# Reshaping a nanobody against TfoX

A phenylalanine juts from a helix near the N-terminus of competence protein TfoX, from Pararhodobacter marinus. Around it lie a methionine, a leucine and a spread of acidic side chains. This was the site for a 114-residue nanobody, which a script altered one mutant at a time, always working from the best design so far, the template. No assay was involved: every structure was predicted, and every outcome is a computed judgement of the interface.

Target sequence: MASSAETVAFMREQLSGAGMVEAKRMFGEWGLYLDGKFIGVICDDTLYLKDLPGARAAFPEAETAPPYPGAKPALVASPLLDEPERLCRVARAVWDDLPVPRPKTPRKKP

Starting nanobody: QVQLQESGGGLVQAGGSLRLSCAASGSLSSFNSPGWYRQAPGKQREFVAISKKELNFYAGSVKGRFTISRDNAKNTVYLQMNSLEPEDTAVYYCNVKRGKTRYWGQGTQVTVSA

Predicted structure:
Amino acid sequence: MASSAETVAFMREQLSGAGMVEAKRMFGEWGLYLDGKFIGVICDDTLYLKDLPGARAAFPEAETAPPYPGAKPALVASPLLDEPERLCRVARAVWDDLPVPRPKTPRKKP
Amino acid sequence: QVQLQESGGGLVQAGGSLRLSCAASGSLSSFNSPGWYRQAPGKQREFVAISKKELNFYAGSVKGRFTISRDNAKNTVYLQMNSLEPEDTAVYYCNVKRGKTRYWGQGTQVTVSA
């Protein structure tokens, strides 16, 4: 089941305080990217963020559920859509915990 | 001040339907993000549904079965629950946000028998 474009646009808006947010279609769902890292998915009008230690600490009451059958369980972040500042903190916490080969060097964005 | 009172809970067989109501003091048109949460015995309170800017968002476990709606003239938020399963058994709480403060109701018991 696909998410509506209106829902995806709203979710991007509520996340916009966290950085550069992109949503890319992925086989009946949307891949969610923050500053170039894959942080979660939008599936069936539901926002999911990767269940990583920082995000769990920032959102300890979160329900965990797979976005689709067989998927790795993720944090159901839809309750935070009315709290954009907290949503952004959780999204940044996901970003911070994602593996990178080396630390980012500070620089201006294009 | 906002006060919330839930009603419509009860005992229902699996596959059945219930409609929960949540009456609020004050105008819901001035409130953000009416929503529903539930708590089963021994579990943390979990998200069920919220409404924001005329968009509705649901927990994965209830998607397609539950519908949140509101009637601003009656100052009431609803949760229509269809195709109920025993796993839906819980106390259901409505809430609304006004400014930065979230107000909760007292809860209504929903019990779904096999």

Numbering runs sequentially along each chain, not by an antibody scheme. Initially, the nanobody's CDR2 residues Lys52, Lys53, Leu55 and Phe57 surrounded target Phe10. Ser33 in CDR1, with Lys97 and Arg102 in CDR3, met target Asp82. From the framework, Phe47 touched target Ser78 and Pro79, and Lys63 reached target Asp44.

## K52F/K97R

The K52F/K97R mutant ranked better than the starting design and became the template. In CDR2, Phe52 kept the lysine's contacts with target Phe10 and Asp82 and added Leu81. In CDR3, Arg97 preserved the hydrogen bond to the target's Asp82 backbone while also resting against Asp82 and Glu83. Extra hydrophobic contact or arginine's longer reach over an acidic loop could each have helped.

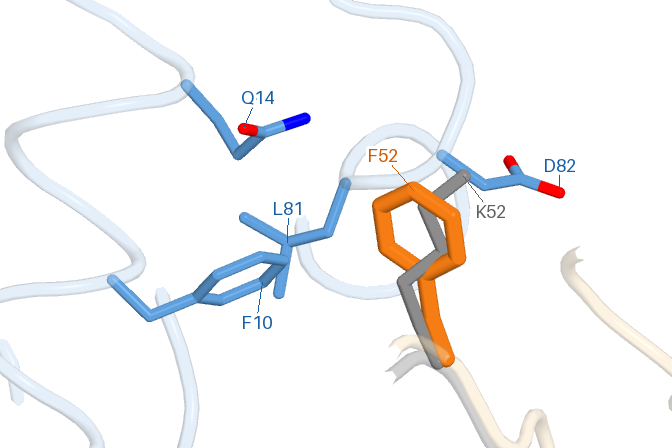
K52F beside target Phe10, Leu81 and Asp82, with the old side chain in gray, the new one in orange and target residues in blue. Only one of the repeated predictions is pictured each time, with dashes for its possible hydrogen bonds; the description keeps to bonds found in a majority of the models.

## I50L

I50L scored above the template and was carried forward. Ile50, in CDR2, had touched target Asp82, and leucine reached Pro79 as well. The two side chains are isomers, so the gain probably came from shape, with the branch sitting one carbon farther from the backbone.

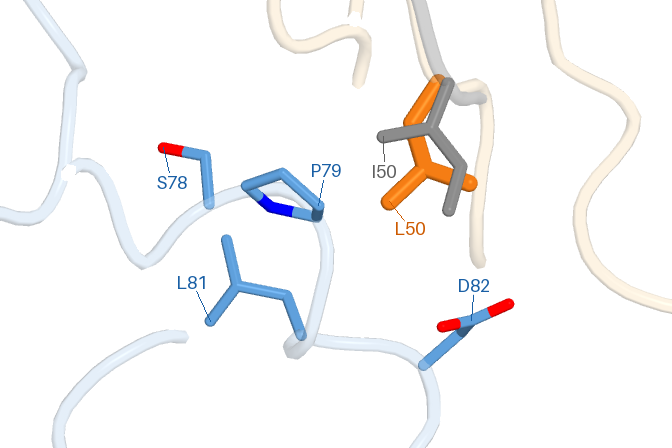
I50L with target Pro79, Leu81 and Asp82.

## F52E/F57Y

With F52E/F57Y, the design ranked far worse, and no reliable binding pose emerged. Both phenylalanines had lain against target Phe10 and Leu81, with Phe57 also touching Met11. Glu52 would bring negative charge near target Asp82, and Tyr57 a hydroxyl into a greasy patch. Either could have been costly.

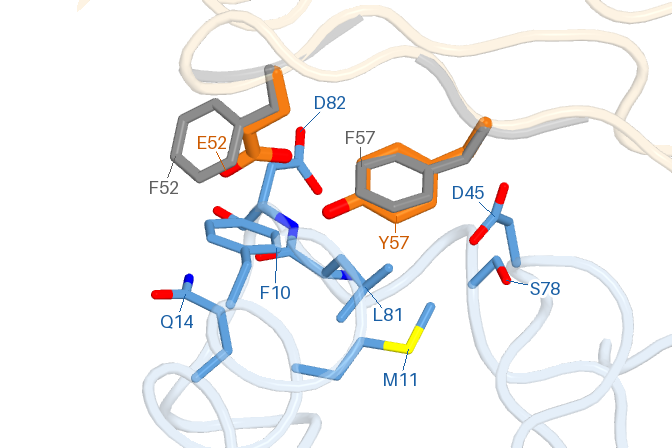
F52E/F57Y laid onto the earlier pose, near target Phe10, Met11, Leu81 and Asp82.

## L50K/K53G

L50K/K53G fell far below the template in score, and its placement on the target was uncertain. The replacements removed Leu50 from target Pro79 and Asp82, and Lys53 from Phe10. Lysine might seem a natural partner for an aspartate, but burying its charge can be expensive. Glycine may also have loosened CDR2.

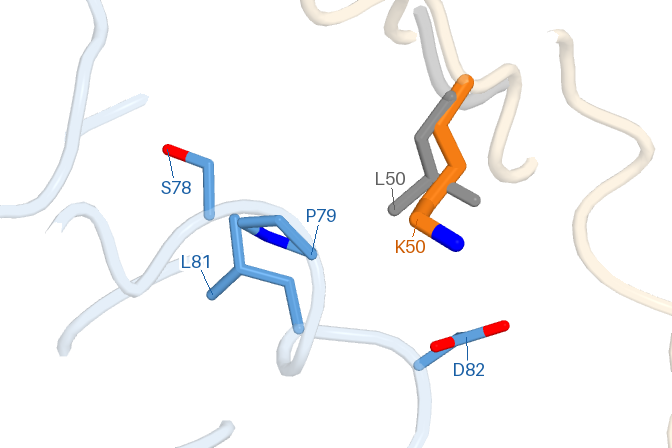
L50K near target Pro79, Leu81 and Asp82.

## P34V/L55Y

P34V/L55Y was expected to be a stronger binder and took over as the template. Position 34, in CDR1, made no consistent target contact as proline or valine. Tyr55 kept the leucine's contact with target Phe10 but not Glu6. Elsewhere, nanobody Lys53 left Phe10, and nanobody Glu46 met target Glu63. These contacts offered no clear explanation for the gain.

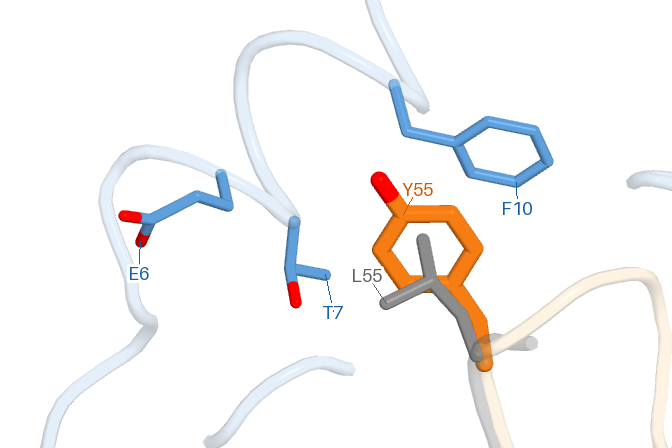
L55Y beside target Glu6, Thr7 and Phe10.

## F52A/Y55H

Next came F52A/Y55H, which ranked better and became the new template. Ala52 gave up target Leu81 and only grazed Phe10 and Asp82, while His55 touched both Glu6 and Phe10. Nanobody Lys53 returned to Phe10, Phe57 gained target Thr7, and the Glu46 contact disappeared. Smaller side chains may have let CDR2 settle against the helix. Whichever replacement mattered more, a large ring at position 52 was dispensable.

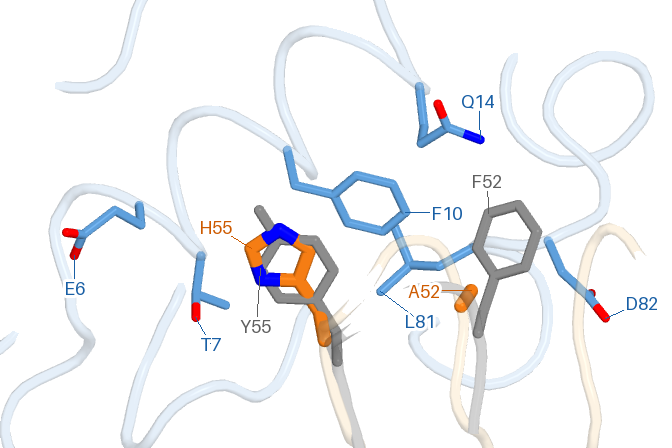
F52A/Y55H with target Glu6, Phe10, Leu81 and Asp82.

## F57W/R97K

The F57W/R97K mutant scored far below the template. Trp57 held target Phe10, Met11 and Leu81, traded Thr7 for Ser78, and hydrogen-bonded to the Asp45 backbone. Lys97 kept the bond to the target's Asp82 backbone but lost arginine's contact with Glu83 and its salt bridge to Glu85. That loss, or a poorer fit of the bulkier ring, may have outweighed the new hydrogen bond.

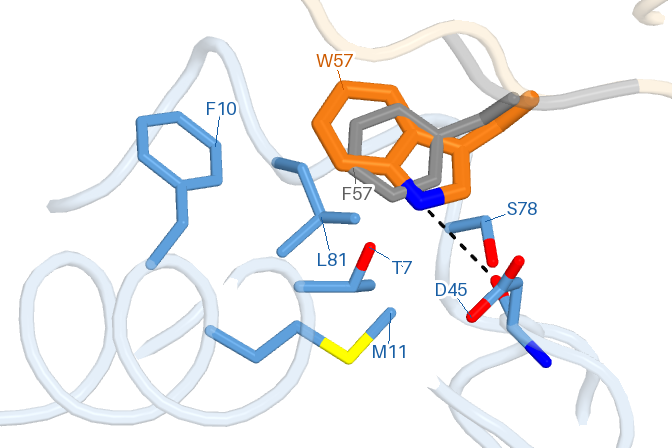
F57W among target Phe10, Met11, Asp45, Ser78 and Leu81.

## S33D/F57I

S33D/F57I ranked far worse, with no dependable model of the complex. Ser33 had hydrogen-bonded to target Asp82, which an aspartate would probably repel. Isoleucine is hydrophobic, but it lacks the flat ring that had spanned target Thr7, Phe10, Met11 and Leu81.

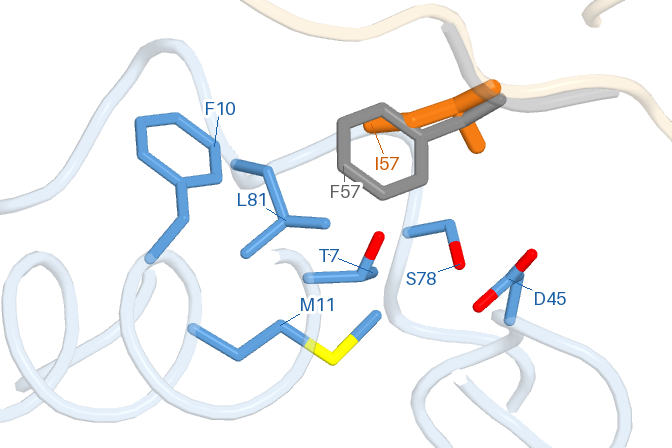
F57I laid onto the earlier pose, near target Thr7, Phe10, Met11 and Leu81.

## H55I/K100G

A weaker binder was expected from H55I/K100G, so the template stayed. Ile55 retained target Glu6 and Phe10 and added Thr7. In CDR3, Lys100 had only brushed target Glu85, and glycine made no lasting contact. Histidine's polarity may suit Glu6 better, or losing the lysine may have reduced attraction to this acidic surface.

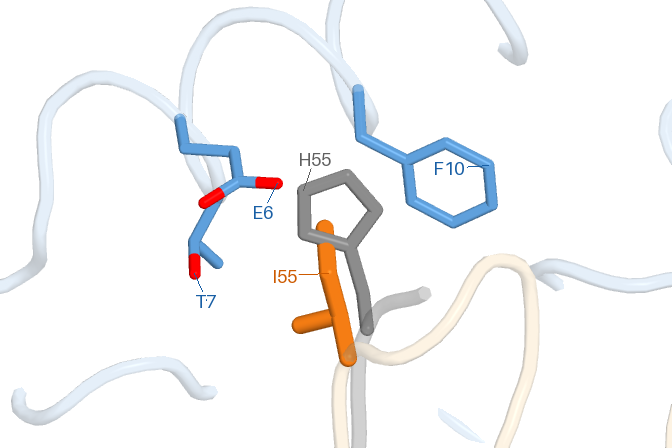
H55I beside target Glu6, Thr7 and Phe10.

## S33N/K100Y

S33N/K100Y scored well below the template, a large drop, and the nanobody shifted on the target. Position 33 left target Asp82, with the asparagine hydrogen-bonding to Thr46 and the Asp45 backbone. Tyr100 lay against target Ala9 and Phe10, bonding to Glu13 and the Ala9 backbone. Meanwhile, nanobody Lys53 lost Phe10 and Arg97 lost Glu83. The new bonds apparently did not make up for the old arrangement.

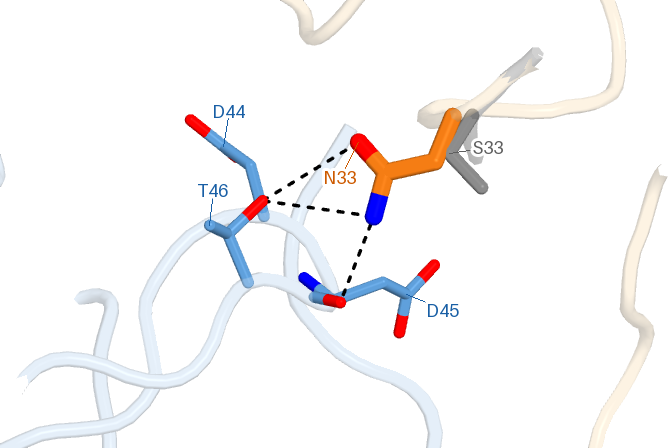
S33N near target Asp44, Asp45 and Thr46, with the old binder laid onto the new pose.

## K100A/R102Y

K100A/R102Y was expected to be a much weaker binder. Ala100 lost the faint contact with target Glu85. Tyr102 touched and hydrogen-bonded to target Glu83, but gave up arginine's salt bridges to Asp82 and Glu83. Stripping positive charge from CDR3 was a likely cause.

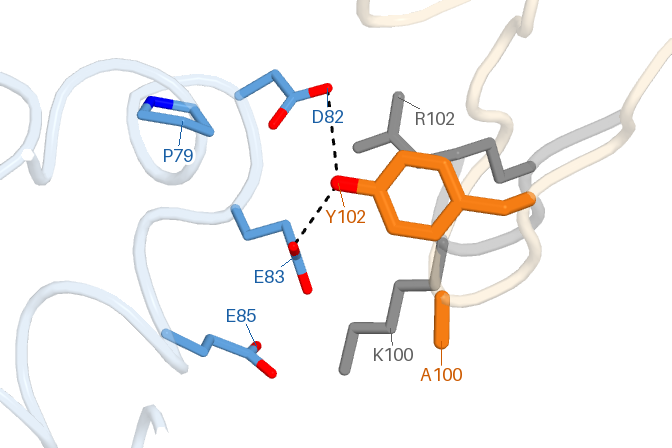
K100A/R102Y with target Asp82, Glu83 and Glu85.

## L50H/H55Y

The L50H/H55Y mutant ranked far worse and could not be placed with confidence. In the template, Leu50 rested on target Asp82, and His55 on Glu6 and Phe10. Tyr55 had been tolerated earlier, albeit with different neighbours, so suspicion fell more on the rigid, polar histidine at position 50.

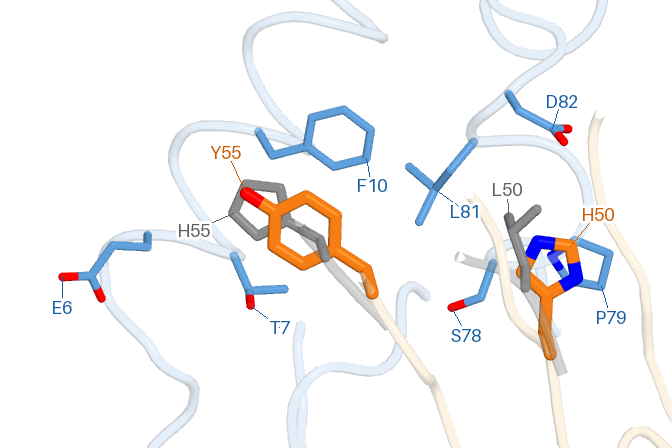
L50H/H55Y near target Glu6, Phe10, Pro79 and Asp82.

## F57M

On its own, F57M scored far below the template. Methionine kept target Phe10 but lost Thr7, Met11 and Leu81. With no second replacement to share the blame, this suggested that hydrophobicity was not enough here: the patch seemed to need phenylalanine's broad, rigid shape.

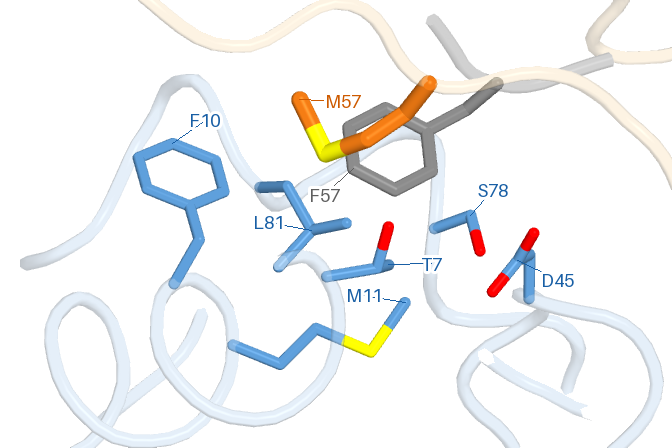
F57M with target Thr7, Phe10, Met11 and Leu81.

## K53Y/R97W

For K53Y/R97W the ranking was far worse, and the pose was unresolved. Lys53 had leaned on target Phe10, while Arg97 had engaged the Asp82 backbone, Glu83 and Glu85. Each replacement swapped a flexible cation for a bulky ring, probably a poor trade against such an acidic site.

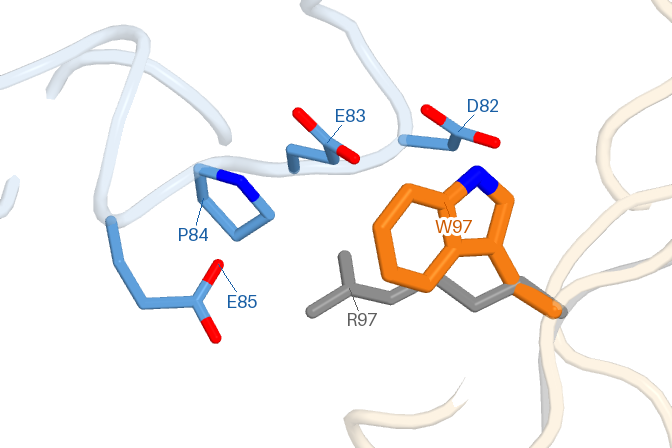
R97W laid onto the earlier pose, near target Asp82, Glu83 and Glu85.

## R102F

R102F alone gave a much weaker expected binder. Phenylalanine still touched target Glu83, but the salt bridges to Asp82 and Glu83 were gone. Nanobody Arg97 also lost its contact with Glu83, and a new salt bridge from Lys100 to target Glu85 did not compensate. As with the Tyr102 mutant, this pointed to a need for positive charge at this spot.

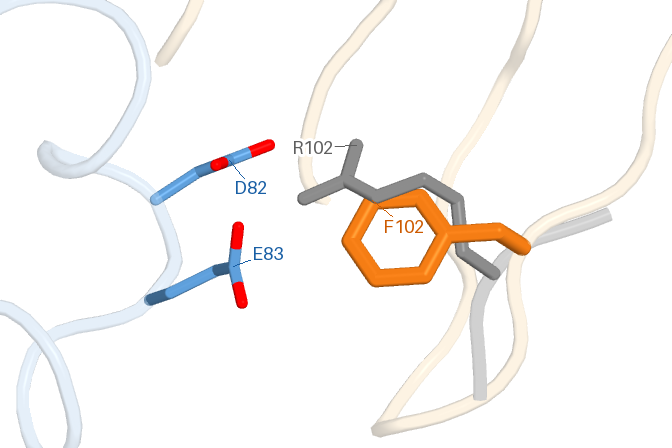
R102F beside target Asp82 and Glu83.

## H55N/R102S

H55N/R102S ranked far worse, leaving no trustworthy pose. Asparagine offered less surface than histidine for target Glu6 and Phe10, and serine lacked the charge and length to bridge Asp82 and Glu83. Losing Arg102 may have been enough by itself, so little could be concluded about Asn55.

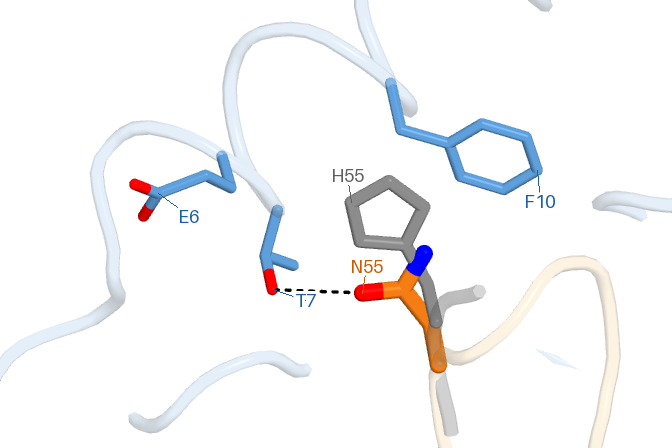
H55N near target Glu6, Thr7 and Phe10.

## What TfoX wants from a binder

The best design overall was the F52A/Y55H mutant, which carried P34V/I50L/K52A/L55H/K97R relative to the start. It ranked far better than the starting nanobody, and its interface was predicted with confidence.

Final nanobody: QVQLQESGGGLVQAGGSLRLSCAASGSLSSFNSVGWYRQAPGKQREFVALSAKEHNFYAGSVKGRFTISRDNAKNTVYLQMNSLEPEDTAVYYCNVRRGKTRYWGQGTQVTVSA

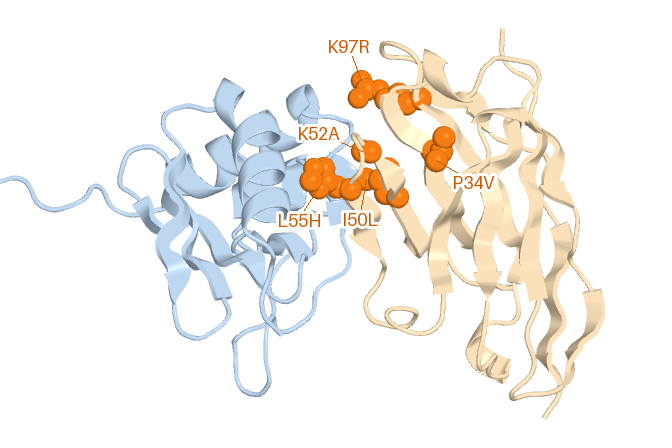
The final complex, with the target in pale blue, the binder in pale orange and side chains that differ from the start as orange spheres.

The predictions favored a nanobody that paired a fitted aromatic contact with well-placed positive charge. Phe57 covered the target's Thr7, Phe10, Met11 and Leu81, while Arg97 and Arg102 engaged its acidic stretch of Asp82, Glu83 and Glu85. Single replacements made the case clearest for Phe57 and Arg102, and for leucine over isoleucine at position 50.

The supporting positions were tested only in pairs. There, the predictions favored a small hydrogen-bonding serine at 33 beside target Asp82, and alanine at 52 together with histidine at 55, with Lys53 flanking target Phe10. Framework Phe47 and Lys63, never varied, held target Pro79 and the Asp44 and Thr46 region.

The changes to avoid, by these predictions, were acids facing target Asp82, charged or polar residues at 50, substitutes for the ring at 57, and neutral replacements for the CDR3 arginines.